# Side-chain replacements in a nanobody modelled against a Castellaniella ferredoxin

## The starting complex

The target was a ferredoxin from an unclassified Castellaniella, possibly a single domain of the protein. The binder was a 126-residue nanobody, numbered sequentially rather than by an antibody scheme. All structures and binding effects described here are computed estimates that only experiments could confirm.

Target sequence: MYIILTSKPGVYSATIRIGGTPIETYQYLFYGRCKAVFSLVRIDADIKIDIVEDTPPHIRNVVSSKFLDHFDTLDEARAELNHLVHFGGLDAVLQRCEPSGAVA

Starting nanobody: QVQLVESGGGLVQPGGSLRLSCAASGSDFSRLDMGWYRQAPGKQRELVAHINYKGRTAYADSVKGRFTISRDNAKNTVYLQMNSLKPEDTAVYYCNEDIPLFIGPPGYSDGGYSSWGQGTQVTVSS

Predicted starting complex, target first:
Amino acid sequence: MYIILTSKPGVYSATIRIGGTPIETYQYLFYGRCKAVFSLVRIDADIKIDIVEDTPPHIRNVVSSKFLDHFDTLDEARAELNHLVHFGGLDAVLQRCEPSGAVA
Amino acid sequence: QVQLVESGGGLVQPGGSLRLSCAASGSDFSRLDMGWYRQAPGKQRELVAHINYKGRTAYADSVKGRFTISRDNAKNTVYLQMNSLKPEDTAVYYCNEDIPLFIGPPGYSDGGYSSWGQGTQVTVSS
Repeated sequence: MYIILTSKPGVYSATIRIGGTPIETYQYLFYGRCKAVFSLVRIDADIKIDIVEDTPPHIRNVVSSKFLDHFDTLDEARAELNHLVHFGGLDAVLQRCEPSGAVA
Repeated sequence: QVQLVESGGGLVQPGGSLRLSCAASGSDFSRLDMGWYRQAPGKQRELVAHINYKGRTAYADSVKGRFTISRDNAKNTVYLQMNSLKPEDTAVYYCNEDIPLFIGPPGYSDGGYSSWGQGTQVTVSS
């Protein structure tokens, strides 16, 4: 099954320690500015996700993936991401990049 | 401008029940994810219940089986039914609204995608 990890550059990062395999990464661009980074991750069971604030003192909150949406297929996860583009208006773009956040 | 107003808090005895409501002012409620967080004195705000825009729910282990989150898109309202209340449930309860797929730091608002109410006090005491 698949989950989507969401990070907001300059605000917080969602990361995993163990139990998930990153498959695809996307930048959500609004007027050329990256407003979010989405990571599609395959999991076999629910995992712990670190939500880490990007500014000092880098407060960490742990959230179970049970609070995230789960998708049976990668195509379903991709469809949910495409749905979010429609929220962003005319200049919102979902652009695939490398798992390290680099544009592919 | 989304505004969230919580209500339904109060003083209740252990084992009692309360129903919290969160009324949203905004045109896109049916497309948004909703959550209930709580903050006890001296503790960090924590996620206790979440409902996505399609109606999928999830709960913290500490409240599972006792709390039920629900939404009424016609009334732009999310609810938290709290049964079998315990003294450790005493907290200020906050409603949260976000675009789908976002669960960020508790209490954070960037003015664009995450909105929070002012909170409603729940006190469980004899």

In the starting model, nanobody CDR3 lay across the target's strands, with P100 and L101 reaching the helix that carries target E80, L84 and F87. That helix also met Y53 of CDR2 and R31 of CDR1. On another side, CDR2 and nearby framework residues packed around target F67 and formed salt bridges with target K66 and D69.

## Positions in CDR2 and CDR3

K54R, in CDR2, was predicted to stabilize the complex. The lysine had only grazed target E80, whereas the arginine formed a salt bridge with it, probably helped by its longer reach and broad guanidinium group. This variant became the current lead.

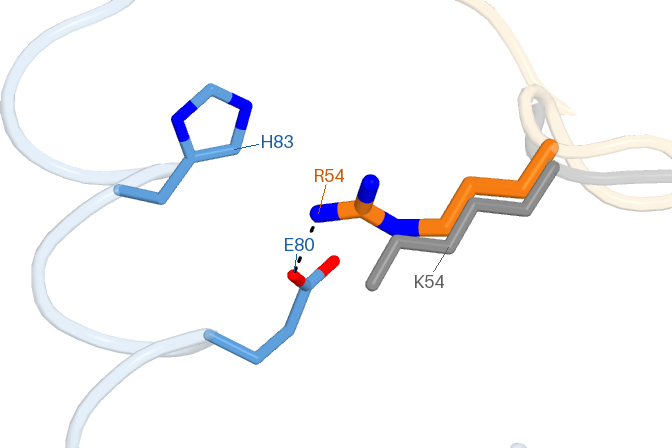
K54R beside target E80 and H83, with the old side chain in gray, the new one in orange and target residues in blue. The close-ups each come from a single predicted structure, whose polar contacts are dashed; a bond that most other predictions lack is treated as absent in the text.

T57P, also in CDR2, left computed binding about the same. Neither residue made steady contact with the target. Nanobody Y53 gained packing against target L84, but without a net benefit, and the replacement was not kept.

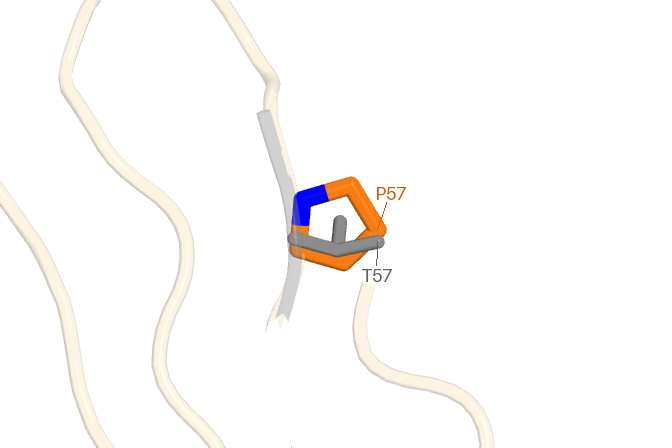
T57P, with no target residue close enough to be drawn.

With L101W in CDR3, computed binding went down sharply. The leucine had packed against target I4, F38 and L84 while its backbone hydrogen-bonded to target T6. Tryptophan kept I4 and L84 and touched E80 and L81, but lost F38 and the hydrogen bond. The pose shifted and neighboring P100 and F102 lost contacts, suggesting that the indole was too bulky for this hydrophobic site.

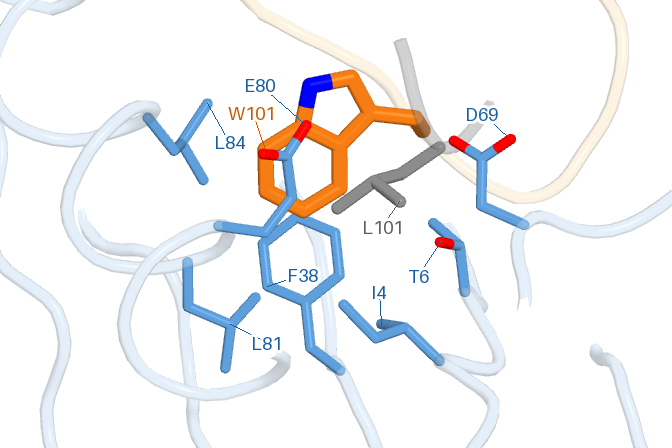
L101W among target I4, T6, F38, E80, L81 and L84.

Y113I, later in CDR3, was predicted to destabilize the complex strongly. The tyrosine had packed against target K8, perhaps by offering a flat surface to the long lysine side chain, and the shorter isoleucine held no steady contact. New packing of nanobody Y53 on target L84 and F87 did not compensate.

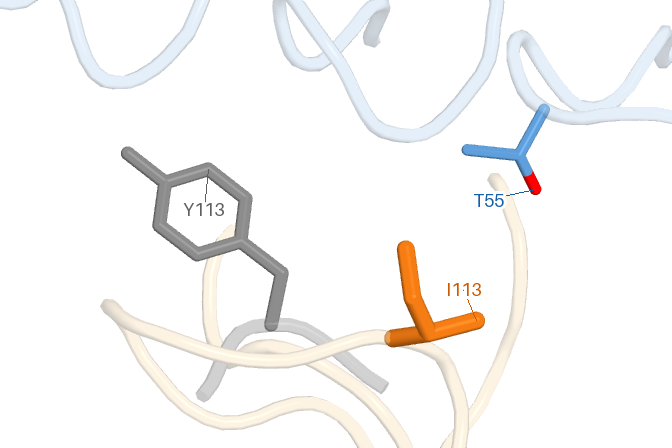
Y113I and target T55, with the old binder laid onto the new pose.

## CDR1 and the polar contacts of CDR2

Computed binding went up with L32K in CDR1. Neither leucine nor lysine engaged the target steadily, so the contacts do not explain the gain. The current lead now carried K54R/L32K.

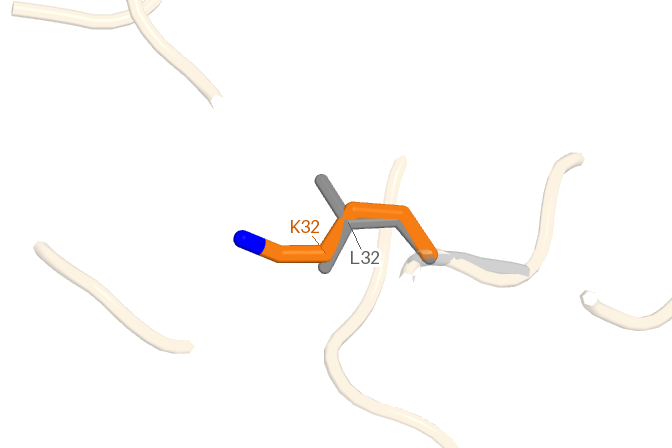
L32K, with no target residue near enough to appear.

R54Y in CDR2 brought a large drop in computed binding. The salt bridge to target E80 disappeared, and the tyrosine only brushed target D69. A neutral ring apparently could not substitute for a positive charge beside this glutamate.

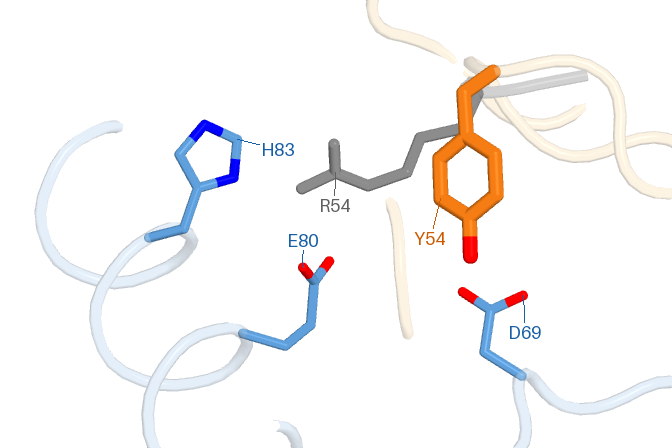
R54Y near target D69, E80 and H83.

N52R, in the same loop, was predicted to be strongly destabilizing. The asparagine had hydrogen-bonded to target D69, while the arginine formed a salt bridge with it and bonded to the backbone of target F67. However, nanobody R56 lost those very interactions, and I103 lost its packing on target L68. The new arginine seemed to compete for partners that were already taken.

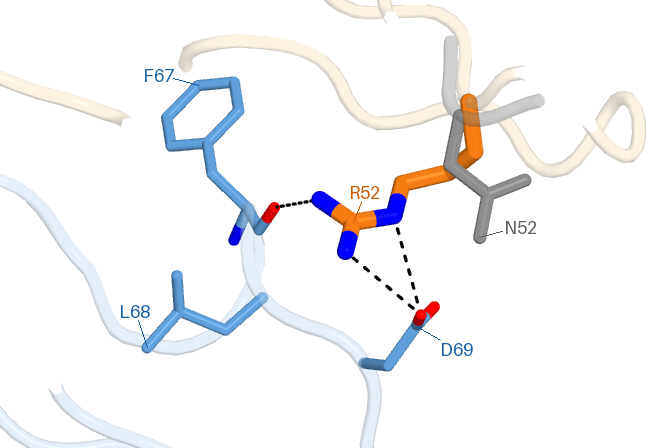
N52R alongside target F67, L68 and D69.

## Aromatic contacts and the target helix around E80

Y108D in CDR3 lowered computed binding. The tyrosine had rested on target V11, but the aspartate made only glancing contact with target Y12. A short, charged side chain was probably poor cover for the nonpolar valine.

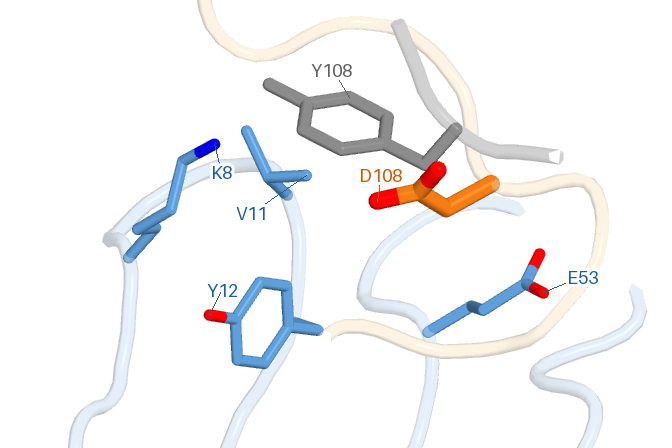
Y108D near target K8, V11, Y12 and E53.

R31A in CDR1 made little difference to computed binding and was not retained. Alanine packed on target F87 as arginine had, which suggested that this contact needed neither the charge nor the long side chain.

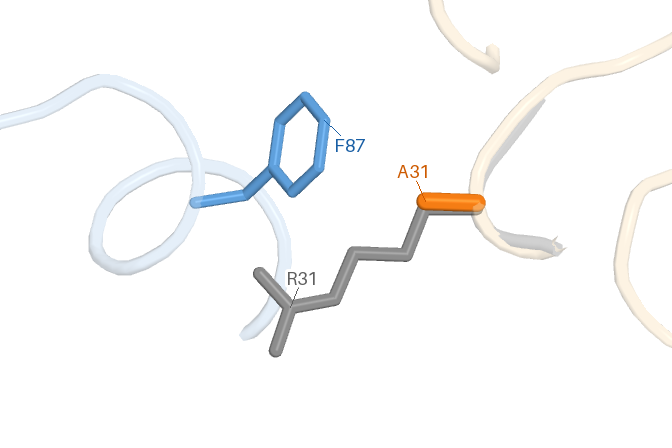
R31A next to target F87.

Computed binding fell steeply with Y53E in CDR2. In the current lead, the tyrosine hydrogen-bonded to target E80 and H83 and packed against H83 and L84. Glutamate gave up these contacts and placed a negative charge close to E80, where repulsion was likely. Nanobody L101 gained packing on target E80, but P100 lost its contact with target L84.

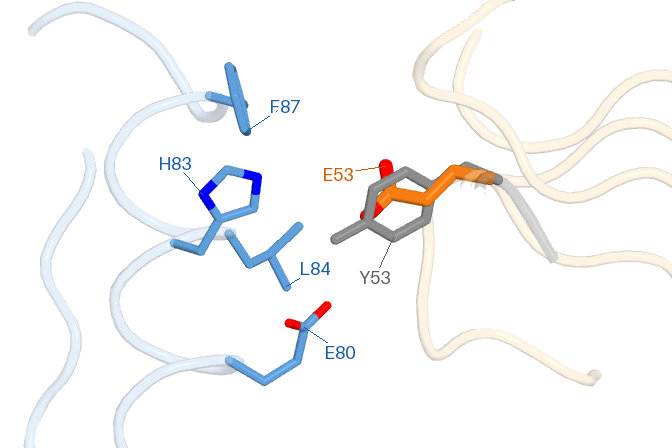
Y53E facing target E80, H83, L84 and F87.

F102Y in CDR3 was predicted to destabilize the complex greatly. Phenylalanine had fitted among target T6, K8, A36 and F38, of which tyrosine retained only K8. Nanobody L101 also lost target I4, and R56 lost hydrogen bonds to the backbone of target K66 and L68. The site apparently had no room or suitable partner for the added hydroxyl.

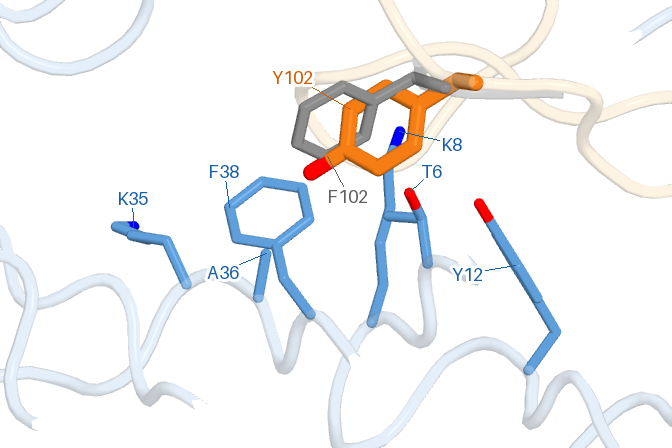
F102Y with target T6, K8, Y12, K35, A36 and F38.

With R54L in CDR2, computed binding went down, though less than with tyrosine. Leucine lost the salt bridge to target E80 and found no steady contact in its place. The results for lysine, arginine, tyrosine and leucine together pointed to a preference for a positive charge able to reach E80.

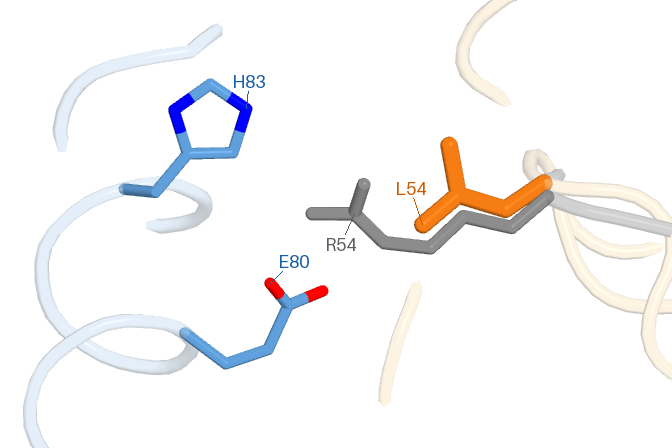
R54L near target E80 and H83.

## The CDR3 loop and the target segment from K66 to D69

P105I in CDR3 reduced computed binding substantially. The proline had packed against target Y12, I51 and E53, whereas isoleucine made no lasting contact. The pose shifted, separating nanobody F102 from target K8 and breaking hydrogen bonds from R56 to the target backbone. Proline's compact ring probably both fitted the surface and held the loop in shape.

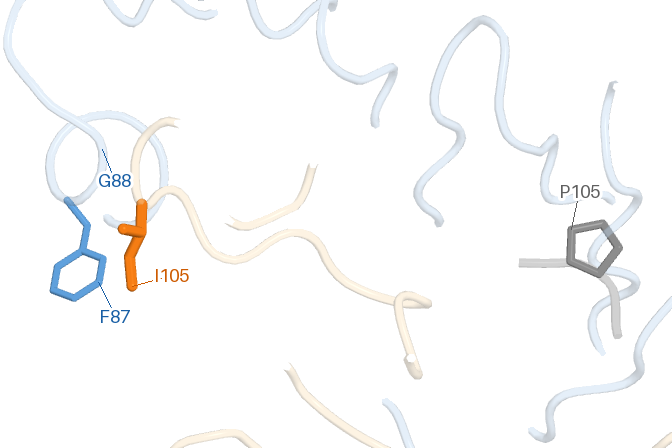
P105I and target F87 and G88, with the old binder superimposed on the new pose.

I99M, near the start of CDR3, was predicted to stabilize the complex. Neither side chain touched the target consistently, leaving the gain unexplained by contacts, although an effect on loop shape was possible. The replacement joined K54R/L32K in the current lead.

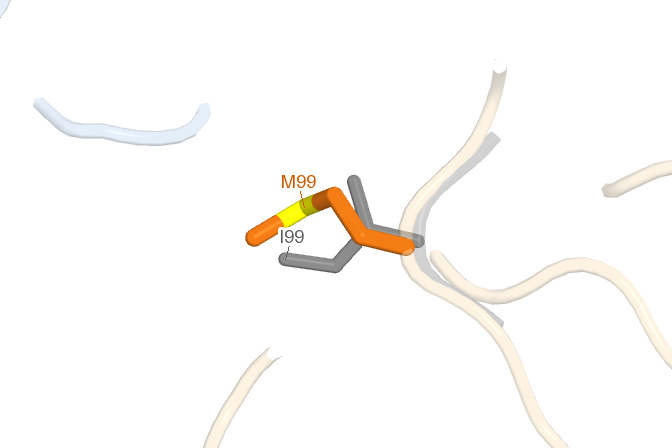
I99M, with no target residue within drawing distance.

R56G in CDR2 left computed binding essentially unchanged and was not adopted. The arginine had formed a salt bridge with target D69 and hydrogen bonds to the backbone of target K66 and F67, and glycine kept none of them. The contacts do not explain this tolerance, but polar interactions can contribute little once the cost of displacing water is paid.

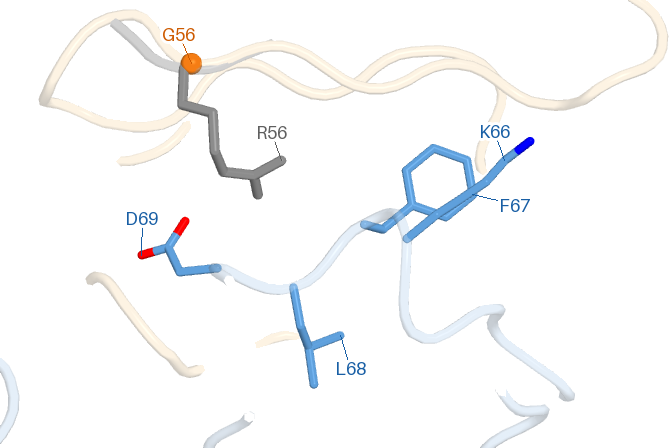
R56G beside target K66, F67, L68 and D69.

I103E in CDR3 caused a large fall in computed binding. Isoleucine had packed on target V63 and F67, while glutamate merely skimmed target Y12. Nanobody Y53, F102 and P106 also lost contacts, with target H83, K8 and N61 respectively. A carboxylate was probably ill suited to this hydrophobic patch.

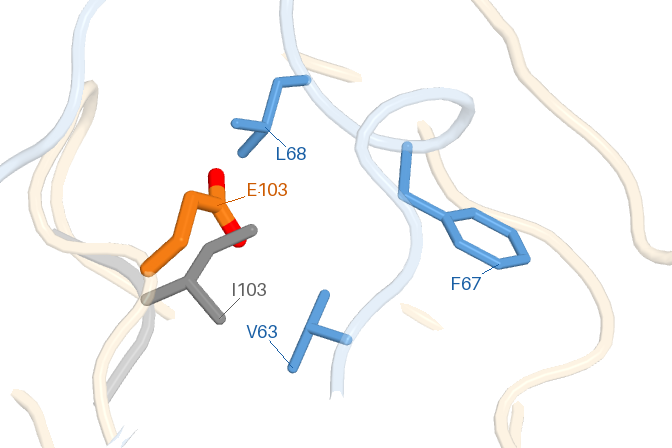
I103E near target V63, F67 and L68.

## The final complex

The best design was K54R/L32K/I99M. Its computed binding was far above that of the starting nanobody, and its interface was predicted with confidence. Of the retained replacements, only K54R made a steady contact with the target.

Final nanobody: QVQLVESGGGLVQPGGSLRLSCAASGSDFSRKDMGWYRQAPGKQRELVAHINYRGRTAYADSVKGRFTISRDNAKNTVYLQMNSLKPEDTAVYYCNEDMPLFIGPPGYSDGGYSSWGQGTQVTVSS

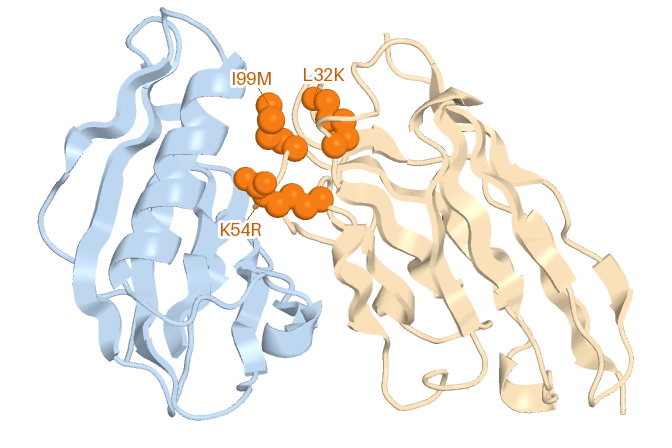
The whole final complex, with the target in pale blue, the binder in pale orange and the side chains that differ from the start as orange spheres.

## What the predictions favor

The predictions favored a closely fitted, nonpolar CDR3: leucine at 101 against target I4, F38 and L84, phenylalanine at 102 against target A36 and F38, isoleucine at 103 on target V63 and F67, and proline at 105 on target Y12 and I51. Tyrosine was preferred at 108, over target V11, and at 113, although its contact with target K8 was not evident in the final model.

In CDR2, the models favored tyrosine at 53 and arginine at 54 facing target E80, with the small, neutral asparagine at 52 beside target D69. Lysine at 32 and methionine at 99 helped for reasons the contacts did not reveal, while positions 31, 56 and 57 tolerated the replacements tried.

The changes to avoid, by these predictions, were extra bulk at 101 or 102, loss of the proline at 105, acidic side chains at 53, 103 or 108, uncharged ones at 54, and an arginine at 52 competing with R56.